The target is coenzyme PQQ synthesis protein D (PqqD) from Streptomycetaceae.

Target sequence: MRYRIATDVVWMADDGEVRLYDAGSGEFQTLNSTAAELWLLVSEGRTVDAVVTETVRRYALEDTAQAAVVARDVRDFLDSLAGQGLLLAADAPAPAPAPGPSA

Starting nanobody, numbered sequentially along the chain: QVQLVETGGGLVQPGGSLRLSCTASGFAFVIAGMHWVRQAPGKGLEWLSSIFDLDGSTSYADSVKGRFTISRDNAKNTLYLQMNSLQPDDTAVYFCAREDLLTTRGGLDYWGQGTQVTVSS

A model of the two together, with the target as the first chain:
């Protein structure tokens, strides 16, 4: 599964944070340093699984239970951003491995 | 299923010290921004301090800077607030809170029950 940043979203990384402007809704948002890190990994074109794997690696989580909780919370966060229209599922022509949702 | 439980409050004399603890469960504590907030009798909420895990960066309200120290132990899923040089004006219920990852301006989405700190002669 893979997300991409919606084309109507303007964003800027600044001092460990990310500022977002959604031109479609007119809303401004700020992602804190943790959320900004996840956003930047998505912006590099990584799959959800790759974002999860990198997050677990960066926090040096060797405890399988802690890693599972991190994986769940990262997926829930990315799904939340998609629910707000800030991320879009990569349905077709993208190199994403997951089947996209039907329109 | 997110739970935050504060402990360590109590009665202390002016100039004294206390350490508050906040035990977290039900979420990925290691990646969460965590905060301490207090509410004095008859007053609104006052943000005190924040800690983020990435580089251990911390911030403090001017009213407590130099006296209070926020820290965390990720192995124990526990947040701490070391409070030194306590004064009567520090009397309050102290809460720990989790920052929403999707923050628009510092939203705090889960709170503990609070622990009472009373500074009195």
């Amino acid at each position: 599964m893979r997300y991409r940043i919606a084309t109507d979203v303007v964003w800027m990384a600044d001092d460990g944070e990310v500022r977002l402007y959604d031109a479609g809704s007119g809303e401004f948002q700020t992602l804190n340093s943790t959320a900004a890190e996840l956003w930047l990994l998505v912006s590099e074109g990584r799959t959800v699984d790759a974002v999860v794997t990198e997050t677990v690696r960066r926090y040096a989580l060797e405890d399988t239970a802690q890693a599972a909780v991190v994986a769940r919370d990262v997926r829930d966060f990315l799904d939340s951003l998609a629910g707000q229209g800030l991320l879009l599922a990569a349905d077709a022509p993208a190199p994403a491995p997951a089947p996209g949702p039907s329109a | 299923q997110v739970q935050l439980v504060e402990t360590g409050g109590g009665l202390v004399q002016p100039g004294g010290s206390l350490r508050l603890s906040c035990t977290a469960s039900g979420f990925a504590f290691v990646i969460a921004g965590m905060h301490w907030v207090r509410q004095a009798p008859g007053k609104g909420l006052e943000w005190l301090s924040s800690i983020f895990d990435l580089d251990g960066s911390t911030s403090y309200a001017d009213s407590v800077k130099g006296r209070f120290t926020i820290s965390r132990d990720n192995a124990k899923n526990t947040l701490y607030l070391q409070m030194n040089s306590l004064q009567p004006d520090d009397t309050a219920v102290y809460f720990c809170a989790r920052e929403d990852l999707l923050t628009t301006r510092g939203g705090l989405d889960y709170w503990g029950q609070g622990t009472q700190v009373t500074v009195s002669s």

All structures and binding changes here were predicted by computation, not measured.

In the first trial, introducing E99T into the binder lowered its predicted affinity. Glu99, in CDR3, had hydrogen-bonded to the target's Asn32 and rested against it. Threonine may be too short to do the same, but the variant could not be placed reliably on the target, so its contacts were unknown. The starting design remained the template, the best design so far on which each mutation was made.

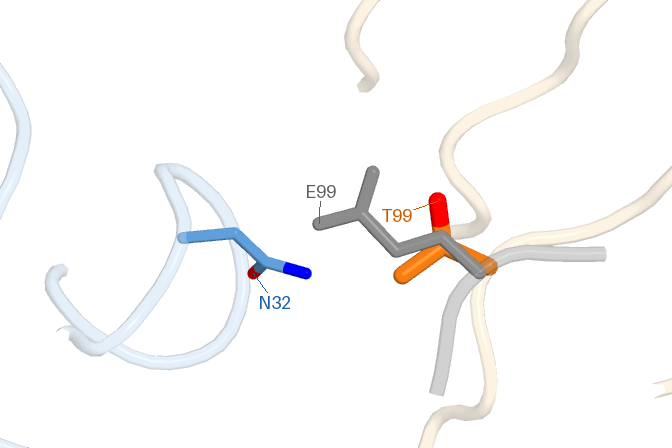
E99T beside target Asn32, with the old side chain in gray, the new one in orange and the target in blue. Only one of the repeated predictions is pictured each time, with dashes for its possible hydrogen bonds; the text counts only contacts that most of the models share.

The next trial paired F27W in CDR1 with F52Q in CDR2, which made the nanobody a worse predicted binder. Phe27 had only grazed the target's Val69, Arg72 and Asp73, and Phe52 had hardly reached its Ser33. Those faint contacts did not explain the loss, and the variant gave no dependable binding arrangement. Neither mutation was kept.

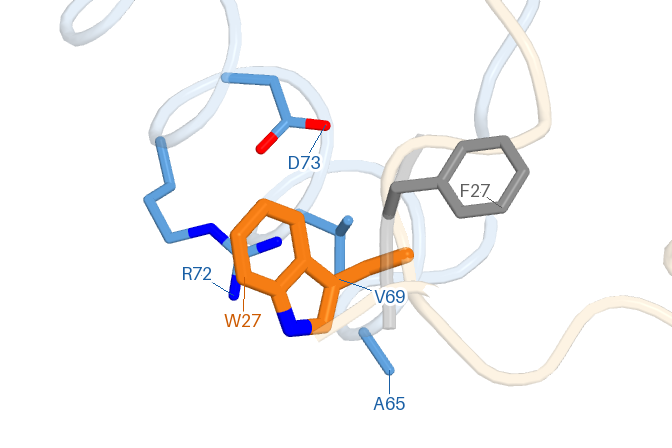
F27W laid onto the template's pose, with target Ala65, Val69, Arg72 and Asp73.

With F52G, the computed affinity rose. Gly52 made no consistent target contact, but binder Asp53 gained a hydrogen bond to target Tyr59, and binder Leu101 formed a backbone-to-backbone bond with target Asn32. Removing the ring perhaps let the loops settle better, even though Asp53 now also sat near the like-charged Glu17-distant helix residue Glu37 of the target. This variant became the template.

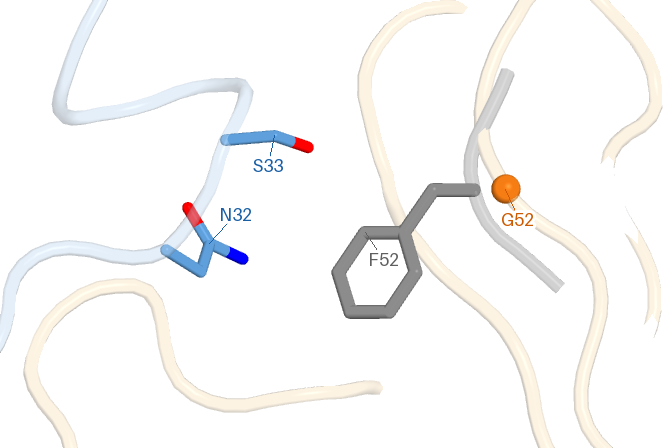
F52G with target Asn32 and Ser33.

The variant carrying L101E and T104H, both in CDR3, was predicted to associate far less readily than the template. Leu101 had nestled against the target's Thr34, Ala35 and Phe77, whereas Thr104 had only brushed its Phe28 and Gln29. Putting a carboxylate into a largely nonpolar site seemed the likelier problem, though with two mutations and no trustworthy pose the blame could not be assigned. Both were dropped.

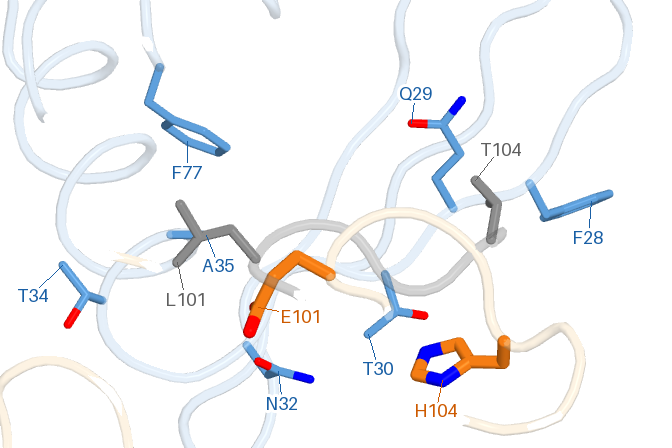
L101E and T104H with target Phe28, Gln29, Asn32, Thr34, Ala35 and Phe77.

The binder with G33N was expected to bind far more avidly than the template. Gly33, in CDR1, had offered the target no lasting contact, while the new Asn33 hydrogen-bonded to the target's Ser33. Binder Leu102 also picked up packing against target Phe77. A short amide is a natural partner for a serine hydroxyl, and this one plausibly added an anchor without crowding the interface. G33N was carried forward.

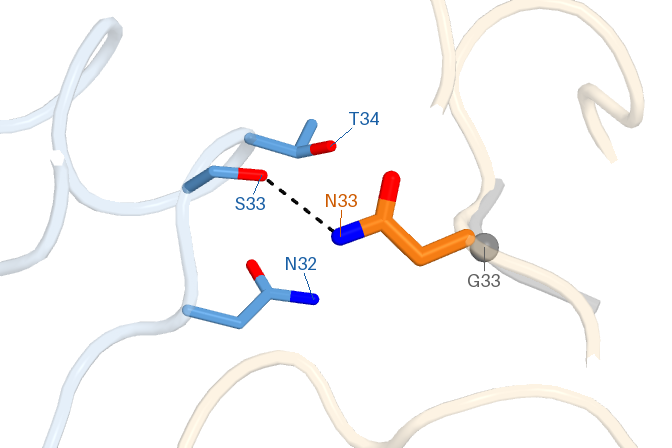
G33N with target Asn32, Ser33 and Thr34.

In the L102R variant, modelled recognition of the target was poorer than in the template. This CDR3 leucine had lain against the target's Gln29, Leu31 and Phe77. Arginine exchanged that packing for a hydrogen bond to target Ser80. Elsewhere, binder Thr104 settled onto Gln29 and binder Glu99 was no longer close to the like-charged target Glu17, but these changes apparently did not repay the lost hydrophobic contact. Leucine stayed.

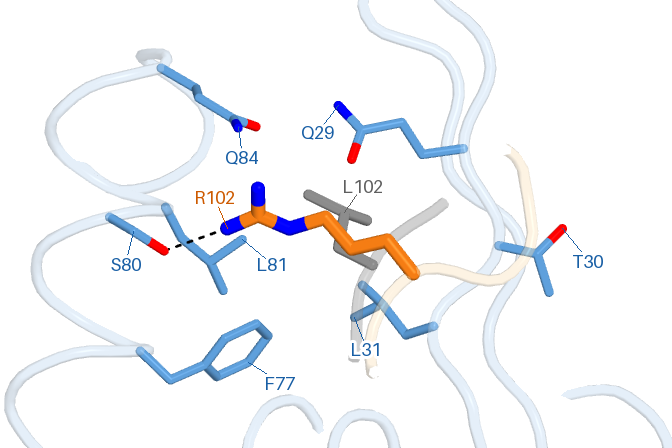
L102R among target residues including Gln29, Leu31, Phe77 and Ser80.

Introducing D100A into CDR3 raised the predicted affinity. Position 100 hydrogen-bonded to target Asn32 through its backbone both before and after, so that bond did not need the aspartate side chain. Binder Thr104 also gained packing on target Gln29. Shedding a charge with no target partner may have made the loop cheaper to bury, or allowed it to sit better. Ala100 joined the template.

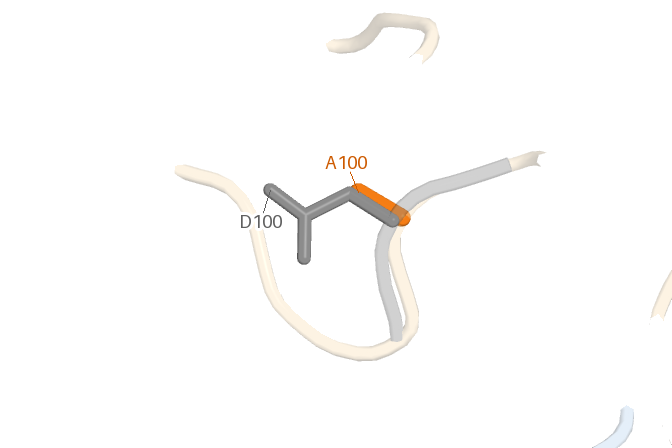
D100A, with no target residue near enough to be drawn.

L101I made the nanobody a far worse predicted binder. Isoleucine kept the backbone bond to target Asn32 and packed against Asn32 and Phe77, but it lost leucine's contacts with Thr34 and Ala35. The neighbouring binder Leu102 also came off Phe77. Since the two isomers are about equally hydrophobic, shape was the probable cause: isoleucine branches right next to the backbone, while leucine carries its bulk farther out. The mutation was discarded.

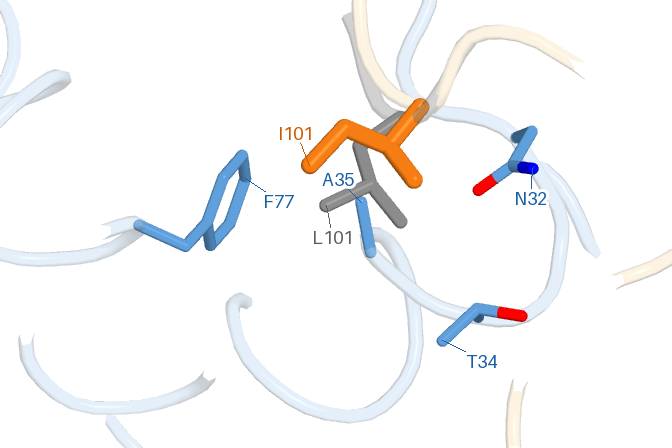
L101I with target Asn32, Thr34, Ala35 and Phe77.

With G26Q and L101V together, the computed affinity fell sharply. In CDR1, Gly26 had made a backbone hydrogen bond to target Arg72, and glutamine held no stable contact. Valine, branched like isoleucine, retained the Asn32 bond and Phe77 contact but gave up the target's Thr34 and Ala35. Binder Ala28, Val30 and Ile31 also lost packing on target Val69, Leu61 and Val70, respectively. Either mutation could have contributed, and neither was retained.

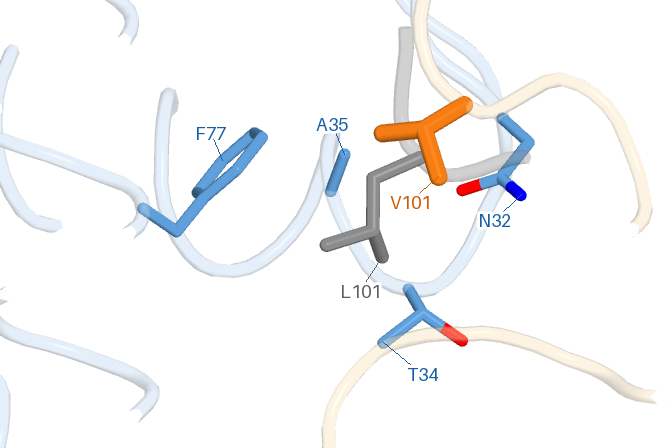
L101V with target Asn32, Thr34, Ala35 and Phe77.

The variant combining L54W and E99Q was predicted to associate much less readily than the template. In CDR2, Trp54 kept leucine's packing on target Arg58 and Tyr59, adding contact with Glu37 and a hydrogen bond to Tyr59. Gln99, however, only skimmed target Glu17 and Asn32, without glutamate's hydrogen bond to the latter. That loss may have outweighed the added contacts, or the large indole may have carried a cost of its own. The template was unchanged.

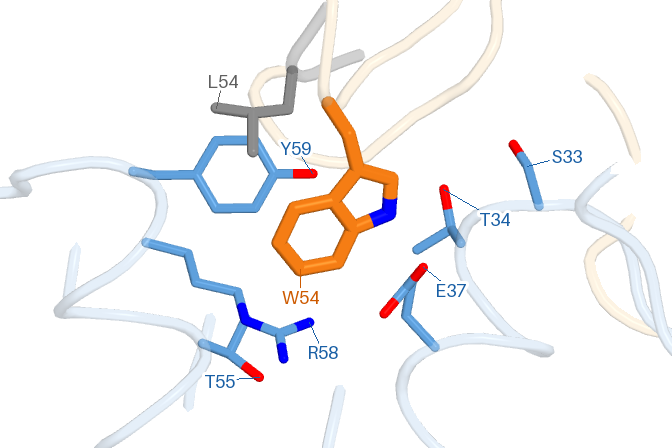
L54W among target residues including Glu37, Arg58 and Tyr59.

The binder with F27I and T103M was expected to bind less avidly than the template. Ile27 stayed in faint contact with target Val69 and Asp73 but no longer reached Arg72. In CDR3, Met103 preserved the backbone pairing with target Thr30 and added packing on Thr30 and Asn32, while binder Thr104 gained a hydrogen bond to target Gln29. The contacts, mostly gains, did not account for the outcome. Both mutations were left behind.

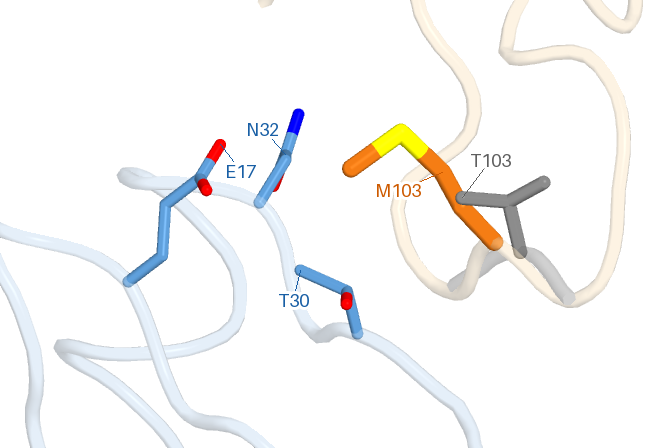
T103M with target Glu17, Thr30 and Asn32.

In the A28W variant, predicted recognition was far poorer than in the template. Ala28, in CDR1, had fitted against Val69, Val70 and Asp73 on a target helix, with its backbone hydrogen-bonded to Asp73. The variant had no reliable pose, but so close an approach probably left room for a methyl group and not for an indole. Alanine was retained.

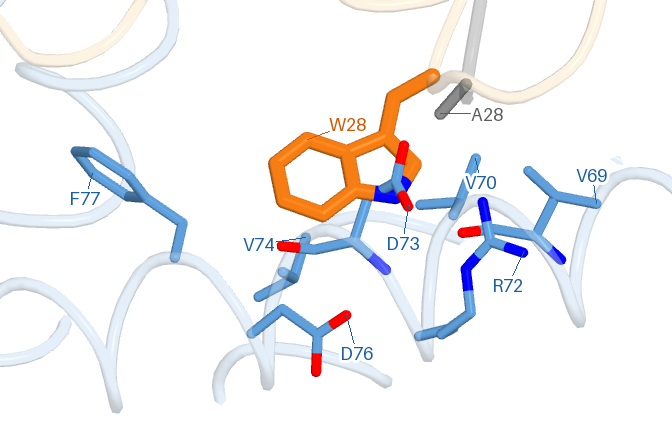
A28W laid onto the template's pose, with target residues including Val69, Val70, Asp73 and Phe77.

Introducing E99L greatly lowered the modelled affinity. Glu99 lay near the negative charge of target Glu17, so a neutral replacement might have seemed attractive. Leucine's side chain, though, cannot reproduce the hydrogen bond to target Asn32, which presumably mattered more than any repulsion. No convincing complex emerged to confirm this, and Glu99 stayed.

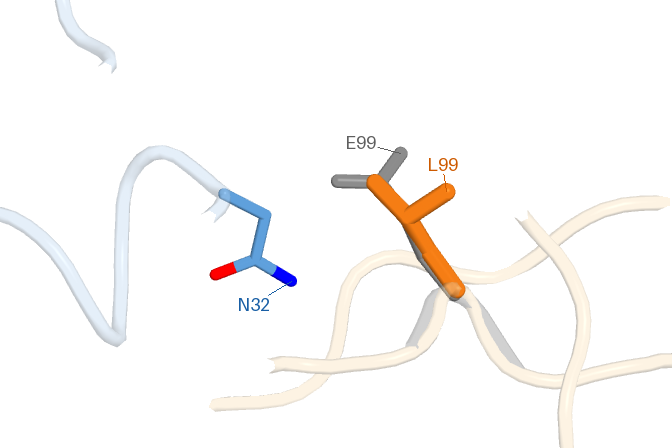
E99L beside target Asn32.

F27L on its own made the predicted binding far worse. Leucine grazed the same target residues as phenylalanine, namely Val69, Arg72 and Asp73, so the local contacts offered no explanation. Over in CDR3, however, Leu102 lost its packing on target Phe77. Phe27 may support the conformation of the binder's loops, which would also fit the losses in the paired trials containing tryptophan or isoleucine here. The template kept phenylalanine.

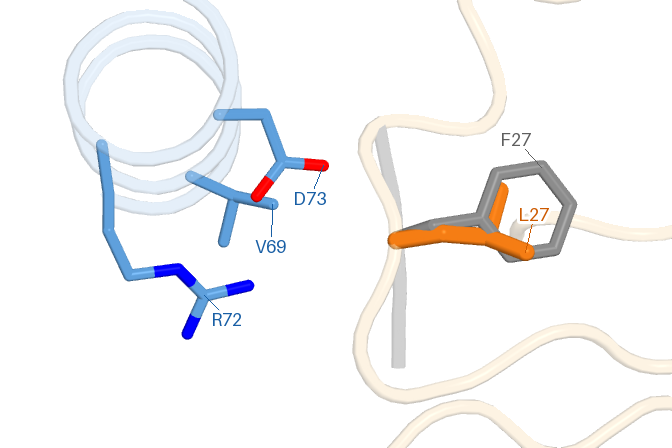
F27L with target Val69, Arg72 and Asp73.

With D53A and T103S, the predicted affinity rose. In CDR2, Ala53 gave up aspartate's hydrogen bonds to target Thr34 and Tyr59 but still leaned on the tyrosine. Ser103 maintained the backbone pairing with target Thr30. Partly burying a carboxylate may have cost more than its hydrogen bonds returned, although neither mutation was tested alone and so neither could take the credit. Both entered the template.

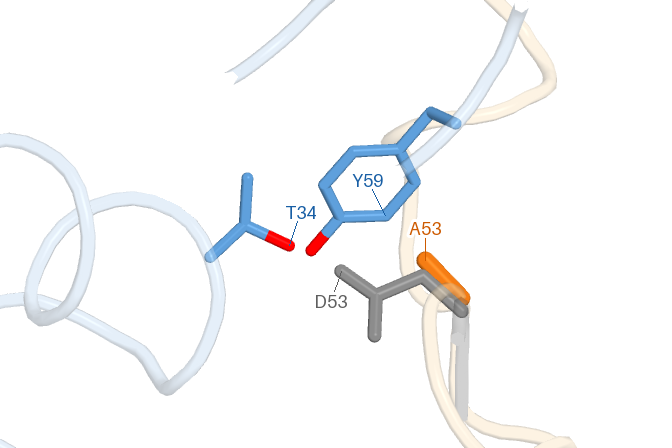
D53A with target Thr34 and Tyr59.

The E99A variant was computed to associate less readily than this template. Alanine removed the charge near target Glu17, but left only a glancing contact with Asn32 in place of a hydrogen bond and packing. Binder Leu54 gained contact with target Arg58, evidently not enough to compensate. As with the other replacements at 99, losing the hold on Asn32 was a reasonable explanation, and the mutation was dropped.

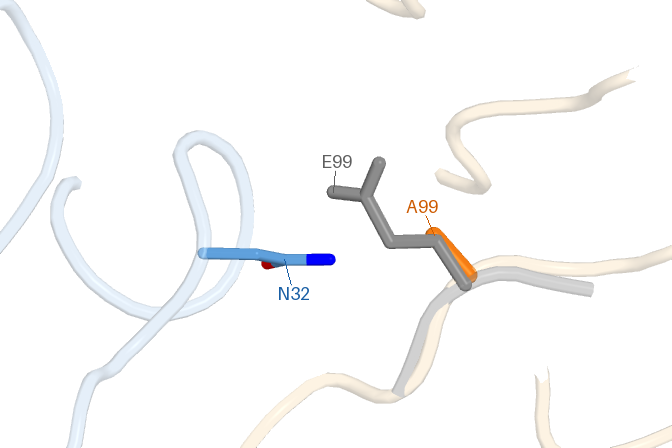
E99A beside target Asn32.

The binder with T104N was expected to bind about as avidly as the template. Thr104 had packed against target Gln29, and asparagine hydrogen-bonded to that same residue instead. One modest interaction seemed to substitute for another, and the template kept threonine.

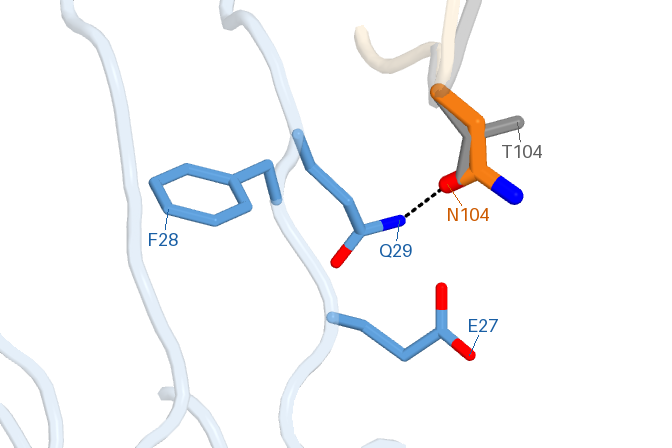
T104N with target Glu27, Phe28 and Gln29.

The best design in the series therefore carried G33N, F52G, D53A, D100A and T103S. It was predicted to bind far better than the starting nanobody, and its interface was modelled with confidence.

Final sequence: QVQLVETGGGLVQPGGSLRLSCTASGFAFVIANMHWVRQAPGKGLEWLSSIGALDGSTSYADSVKGRFTISRDNAKNTLYLQMNSLQPDDTAVYFCAREALLSTRGGLDYWGQGTQVTVSS

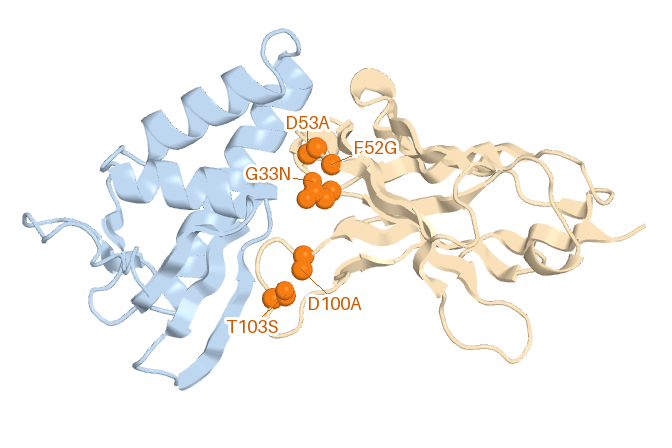
The whole final complex, with the target in pale blue, the binder in pale orange and the side chains that differ from the start as orange spheres.

For this target, the predictions favored a CDR3 that combined backbone hydrogen bonds with closely fitted hydrophobic packing. Binder positions 100 and 101 bonded through their backbones to target Asn32, and position 103 to Thr30. Leucine suited 101, against the target's Thr34, Ala35 and Phe77, and also 102, against its Gln29, Leu31 and Phe77. Glutamate at 99, bonded to Asn32, was preferred over every variant that replaced it. Alanine served better than aspartate at 100, serine was accommodated at 103, and 104 accepted threonine or asparagine.

In CDR1, the predictions favored small residues against the target helix bearing Val69 to Asp73, clearly so for Ala28 and more tentatively for Gly26. They also favored Phe27, despite its scant contact, and Asn33 as a partner for target Ser33. Binder Ile31, against target Thr34, Tyr59 and Val70, and framework Asn74, bonded through its backbone to target Gln66, were part of the interface but were never varied. CDR2 fared best with glycine at 52 and with Ala53 and Leu54 resting on target Tyr59.

The changes to avoid, by these predictions, were bulk at binder position 28, replacement of Phe27 or Glu99, branching next to the backbone at 101, and charge at 102 and probably at 101 as well.